Editing a nanobody against an archaeal DUF6884 domain protein

A loop tyrosine, with a lysine as its neighbour, is the landmark of the site on this archaeal DUF6884 domain-containing protein. Nearby loops and a helix surround it with a mixture of charged and hydrophobic side chains. The binder is a 114-residue nanobody. All structures and outcomes here are computed, and none has been tested at the bench.

Target sequence: MITIKVALVTACGAKKENTPQPAGKLYKSSRIRHLYRRSKELGLPFYILSAKYGLVNADTVIEPYDKVMTPERAAELLPQVREVIKNFDLIIFYKGGARKEYRELIEKACKETGTRLISFGYGNMGDIRNLDKILEGALYGI

Starting nanobody: QVQLVESGGGLVQVGGSLRLSCVVSGSISGIVSMGWYRQAPGKRREMVADIILGGLKDYAGSVKGRFTISRDNAKKTSYLQMNNVKPEDTGVYYCRLFNSQTYWGQGTQVTVSS

A model of the two together, with the target as the first chain:
């Protein structure tokens, strides 16, 4: 049986807790916190695309930071992002709340590694609640 | 017991070069970042250069292009190569490591003379 390796990804948020937290809890973002909870319920690896840390596992304790995702920074991060996503067959990207630099970075990395990318979410919580259906639909179309 | 020991500080002329070393002793896992901070008189401690998960590097804007951070995993050593130094680079340089806890070295003085 061939197992399809899938990861959930979303962009970081601007507002952060003042102390080190797991990346999934560092950002004062209901989007990110809800995705983190859903990922654990589904056993789905979850990564946050961070302007400082690149593609970081949501469980990793990281420090708050102020770095901004610029085109220059996105270029600096690209090799690390490719190294993480090449371990997966499918990236499911929640794009709600993501500025274009984040979307373009993950799109470019997936294109360069040949990893399939499916984007969803337009900033409402309904898509997050239905993540299991989105995952099923994505896997069914493979 | 984790300890960080810096070396290589001293007096350097403007435009010159200096290499700082930081040796990690003890057993440590789960390193998220390891790098260098500095503190000039009357200023707060600031990040200079950092090596982050996956080998990513982050530099303060004031040193980008002039300083290079590197690591030798076999020697458990981090290096800060300081090139084309300027008077504003004067300060105490601290090695720092983060793995959910923060570890600091005791610092090494760098003084840039004109």
């Amino acid at each position: 049986m061939i197992t399809i390796k899938v990861a959930l990804v979303t962009a970081c948020g601007a507002k952060k807790e003042n102390t080190p937290q797991p990346a999934g809890k560092l950002y004062k973002s209901s989007r990110i916190r809800h995705l983190y909870r859903r990922s654990k319920e589904l056993g789905l690896p979850f990564y946050i695309l961070s302007a400082k840390y690149g593609l970081v596992n949501a469980d990793t304790v990281i420090e708050p930071y102020d770095k901004v995702m610029t085109p220059e920074r996105a270029a600096e991060l690209l090799p690390q992002v490719r190294e993480v996503i090449k371990n997966f067959d499918l990236i499911i990207f929640y794009k709600g709340g993501a500025r274009k630099e984040y979307r373009e970075l993950i799109e470019k990395a997936c294109k360069e590694t040949g990893t399939r990318l499916i984007s969803f979410g337009y900033g409402n919580m309904g898509d997050i609640r239905n993540l299991d259906k989105i995952l099923e639909g994505a896997l069914y179309g493979i | 017991q984790v300890q960080l020991v810096e070396s290589g500080g001293g007096l350097v002329q403007v435009g010159g070069s200096l290499r700082l070393s930081c040796v990690v002793s003890g057993s440590i896992s789960g390193i998220v970042s390891m790098g260098w901070y500095r503190q000039a008189p009357g200023k707060r401690r600031e990040m200079v250069a950092d090596i982050i998960l996956g080998g990513l590097k982050d530099y303060a804007g004031s040193v980008k292009g002039r300083f290079t951070i590197s690591r030798d995993n076999a020697k458990k050593t981090s290096y800060l190569q300081m090139n084309n130094v300027k008077p504003e680079d004067t300060g105490v340089y601290y090695c720092r490591l983060f793995n959910s806890q923060t570890y600091w070295g005791q610092g090494t003085q760098v003084t840039v003379s004109s």

Residues are numbered sequentially along each chain, not by an antibody scheme. In the starting model, binder V32 and I52 lie against target Y53, while binder L56 reaches from that tyrosine to L77 and Q80 on the target helix. The backbone of binder K57 hydrogen-bonds to target R73. Salt bridges join binder D50 to target K52, binder D58 to target K52 and K67, and the binder's framework K64 to target E72 and E76. From CDR3, R96 pairs with target E63 and F98 rests on target P20, V61 and E63.

Each round edits the binder and is compared with the baseline, the best design up to that point.

Round 1. K57G, in CDR2, is expected to weaken the complex. The backbone hydrogen bond to target R73 disappears, and the neighbours suffer too: binder I52 leaves target K52, and binder L56 trades target Y53 and Q80 for E76. Glycine has the same backbone hydrogen-bonding groups as lysine, so the likely trouble is that its flexibility lets this stretch slip out of position. The baseline stays.

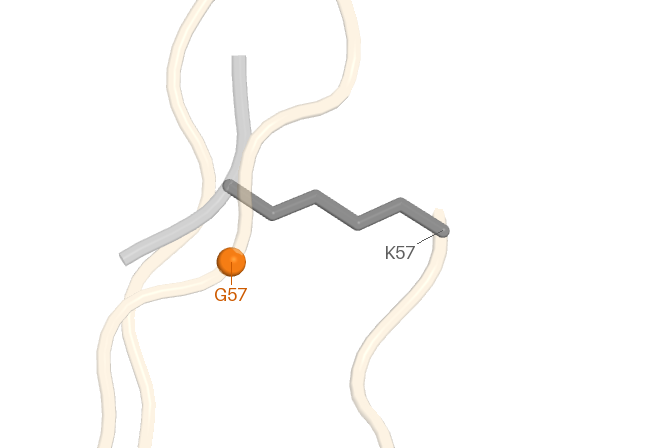
K57G, with the old side chain in gray and the new in orange; target residues are blue in the close-ups, but none is near enough to appear here. Dashes in these pictures mark polar contacts in a single prediction; the description keeps to bonds found in a majority of the models.

Round 2. Judged against the baseline, L56T in CDR2 has a looser predicted hold on the target. Leucine spans target Y53, L77 and Q80, whereas threonine keeps only L77. A shorter, partly polar side chain seems unable to cover the largely hydrophobic surface between loop and helix, and the edit is dropped.

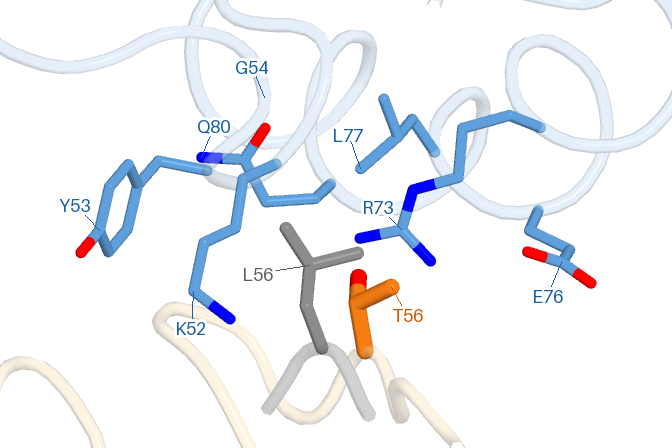
L56T, shown with target Y53, L77, Q80 and their neighbours.

Round 3. With L56I, the modelled complex is more stable. Isoleucine meets target Y53, L77 and Q80 just as leucine does, and the design improves even though binder D50 loses its salt bridge to target K52. The contacts alone do not explain the gain. Threonine also branches next to the backbone, so branching is not enough; isoleucine probably suits because it combines that shape with leucine's hydrophobic bulk. L56I enters the baseline.

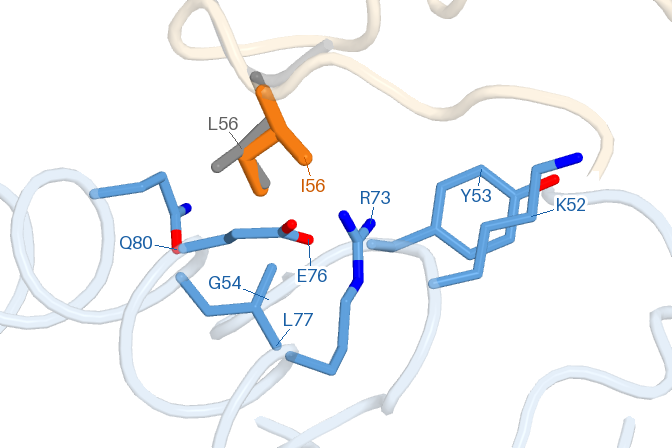
L56I, with target Y53, L77 and Q80 among the surrounding residues.

Round 4. K57L is expected to strengthen the complex. The backbone hydrogen bond to target R73 survives, and binder D50 regains its bridge to target K52. The leucine side chain finds no partner of its own, so its effect is presumably indirect. It may remove a positive charge near a basic part of the target while keeping the backbone restraint that glycine gives up. The baseline now carries L56I/K57L.

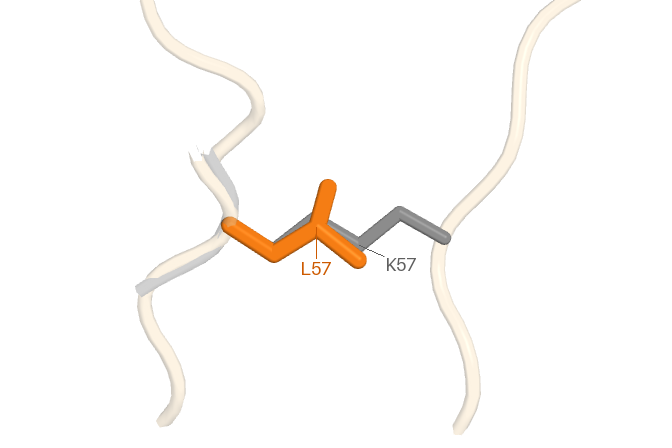
K57L, with no target residue close enough to be drawn.

Round 5. L53Y/G54L/F98M, spanning CDR2 and CDR3, gives a far looser predicted hold. Binder L53 and G54 only graze target Q80 beforehand. The new tyrosine hydrogen-bonds to Q80 and the backbone of target L55 and touches target V56, while the new leucine leans on Q80. In CDR3, however, methionine keeps target E63 and reaches target Y53 but gives up the phenylalanine's contacts with P20, V61 and I62; binder S100 also leaves V61. Losing that hydrophobic packing may outweigh the new hydrogen bonds, although no single edit can be blamed. None is kept.

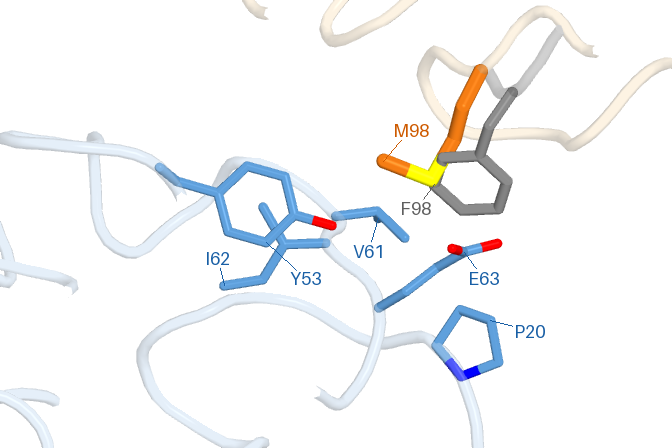
F98M, shown with target P20, Y53, V61, I62 and E63.

Round 6. If the binder acquires Q101R in CDR3, the complex is predicted to be about as stable as before. Neither glutamine nor arginine makes lasting contact with the target, so the added charge has no evident partner. The baseline is unchanged.

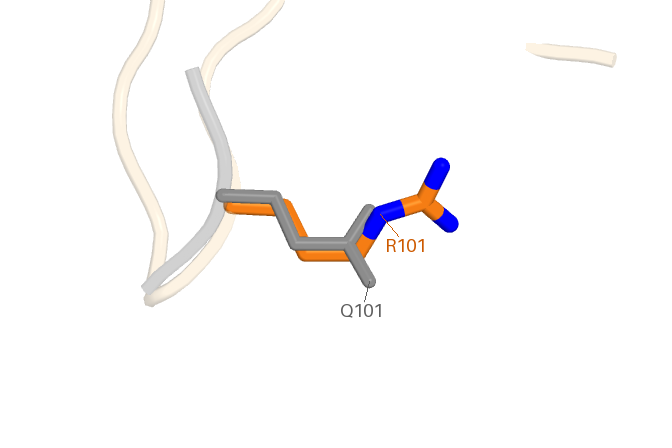
Q101R, with no target residue within drawing range.

Round 7. I28V, in CDR1, is expected to leave the complex essentially unchanged. Neither side chain engages the target, and trimming one carbon here appears to matter little. The edit is set aside.

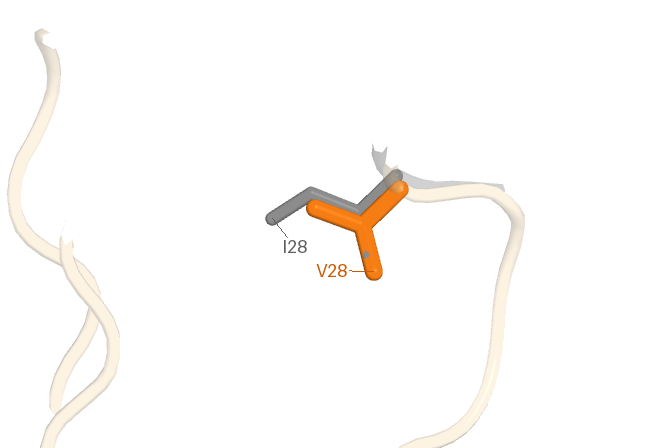
I28V, with no target residue near enough to show.

Round 8. Against the baseline, S100F in CDR3 has a looser predicted grip. Serine already sits against target V61, and phenylalanine reaches the same residue and nothing more. The contacts give no clear cause, but the ring may be awkward to accommodate while earning no new partner. Serine stays.

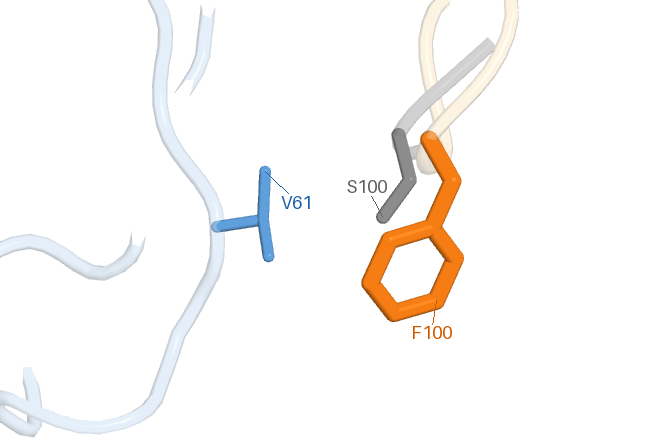
S100F beside target V61.

Round 9. With L53S/D58W/S100Y, across CDR2 and CDR3, the computed complex is far less stable. The binder has no reliable placement, so new contacts cannot be read. The edits replace a leucine that skims target Q80, an aspartate that bridges target K52 and K67, and the serine beside target V61. Losing the acid between those lysines is a plausible cause, but the other edits may contribute. All are discarded.

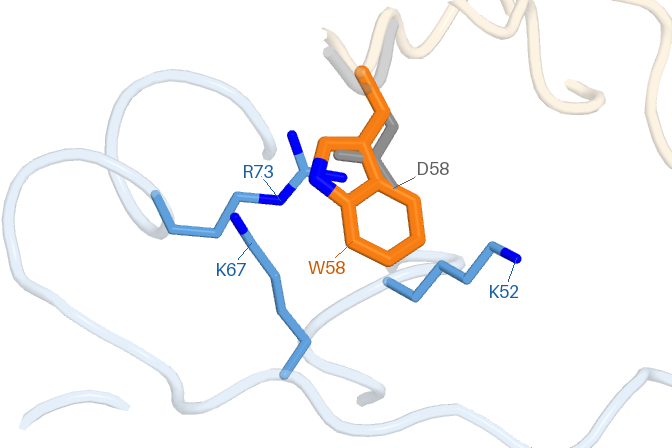
D58W, shown with target K52, K67 and R73.

Round 10. T102D, in CDR3, is expected to weaken the complex. Threonine only brushes target E63, and aspartate puts a negative charge close to that glutamate. Repulsion is the natural explanation, and threonine is retained.

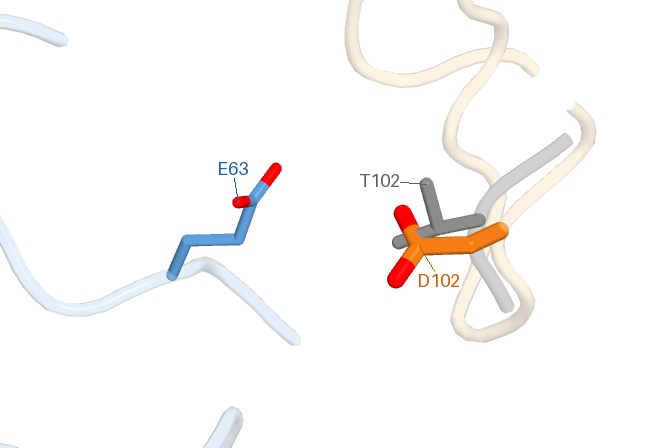
T102D next to target E63.

Round 11. R96L, in CDR3, loosens the predicted hold relative to the baseline. Arginine forms a salt bridge with target E63, whereas leucine scarcely reaches it. A hydrocarbon side chain cannot complement the carboxylate, which probably accounts for the loss. Arginine stays.

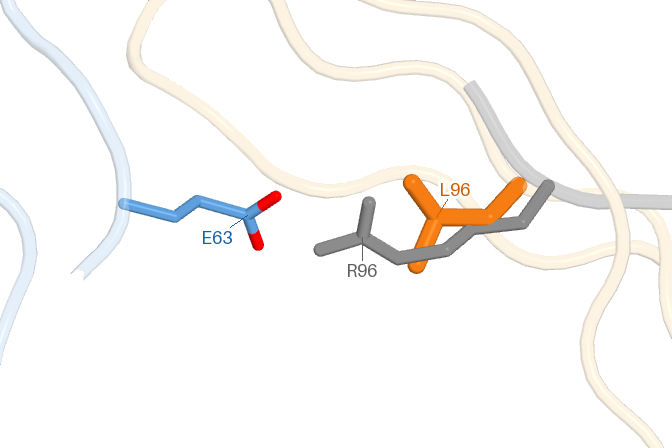
R96L with target E63.

Round 12. Given I28V/S33L/Q101R, in CDR1 and CDR3, the modelled complex is more stable. Binder V28 and R101 remain clear of the target. At position 33, serine only grazes target E63, while leucine lightly touches K52, Y53 and E63, perhaps filling a little space among them. Since the other two edits make little difference singly, S33L is the likeliest contributor, but it is never tried alone and the gain belongs to the combination. All three join the baseline.

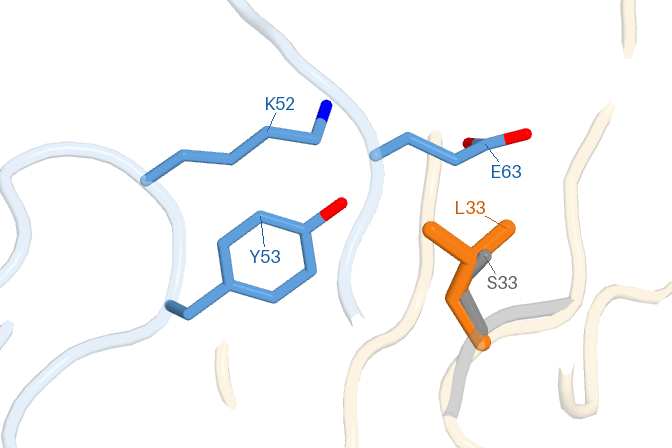
S33L among target K52, Y53 and E63.

Round 13. R96N, in CDR3, is expected to weaken the complex greatly. Asparagine makes no lasting contact where arginine paired with target E63, and the whole binder shifts. Binder D58 loses target K52, binder K64 loses target E72, and binder S100 leaves target V61. Taken with R96L, this suggests that the position needs reach and positive charge, and that the bridge helps set the binder's orientation. The edit is rejected.

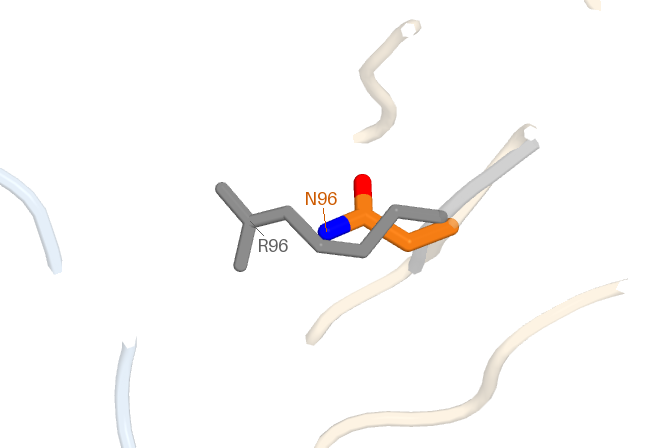
R96N, with the old binder laid onto the new pose and no target residue close enough to be drawn.

Round 14. Compared with the baseline, L33F in CDR1 has a looser predicted hold. Phenylalanine presses against target E63 but loses the leucine's light contacts with K52 and Y53. The rigid ring may fit this space less well than an aliphatic chain, and leucine is kept.

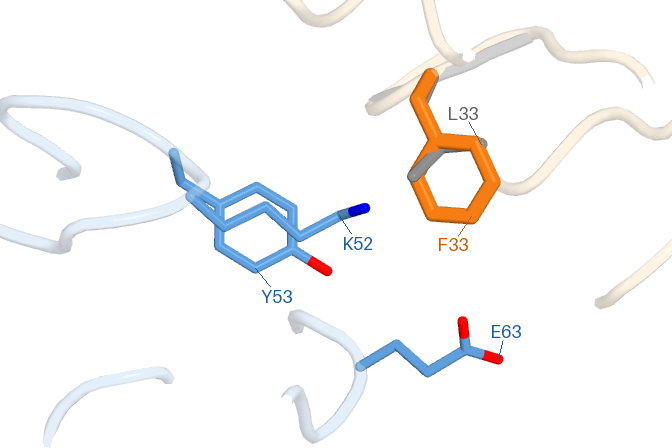
L33F, shown with target K52, Y53 and E63.

Round 15. With S29P/G30N/S100G, the complex is predicted to be about as stable as before. CDR1 positions 29 and 30 stay off the target, and in CDR3 glycine keeps only a faint touch on target V61. The serine's contact therefore seems to count for little, unless the edits offset one another. The baseline stands.

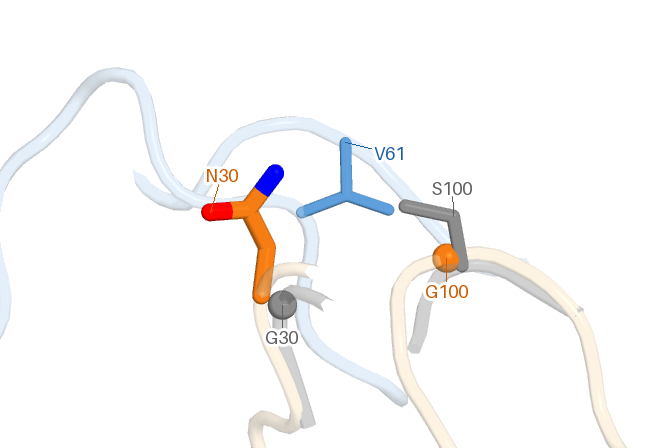
S100G and G30N, with target V61.

The best design comes from round 12 and carries I28V/S33L/L56I/K57L/Q101R. It is predicted to bind far better than the starting nanobody, and its interface is modelled with confidence.

Final nanobody: QVQLVESGGGLVQVGGSLRLSCVVSGSVSGIVLMGWYRQAPGKRREMVADIILGGILDYAGSVKGRFTISRDNAKKTSYLQMNNVKPEDTGVYYCRLFNSRTYWGQGTQVTVSS

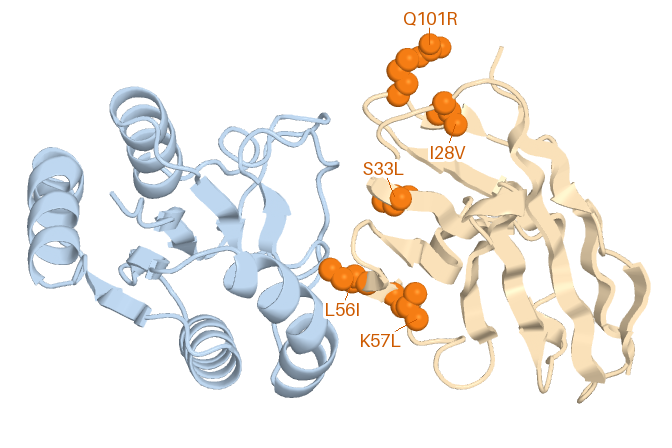
The whole final complex, with the target in pale blue, the binder in pale orange and the side chains that differ from the start as orange spheres.

For this target, the predictions favor hydrophobic cover around its Y53, framed by complementary charges. Binder position 56 does best with isoleucine spanning target Y53, L77 and Q80, alongside binder V32 and I52. Leucine at 57 preserves the backbone bond to target R73, and leucine is preferred to phenylalanine at 33. The clearest charge requirement is arginine at 96, facing target E63. The best model also keeps binder D50 and D58 against the target lysines, K64 against target E72 and E76, and F98 over target P20, V61 and I62, though none of these is tested alone. The predictions argue against glycine at 57, a small polar residue at 56, a neutral residue at 96, an aromatic ring at 100, and an acid at 102 beside target E63.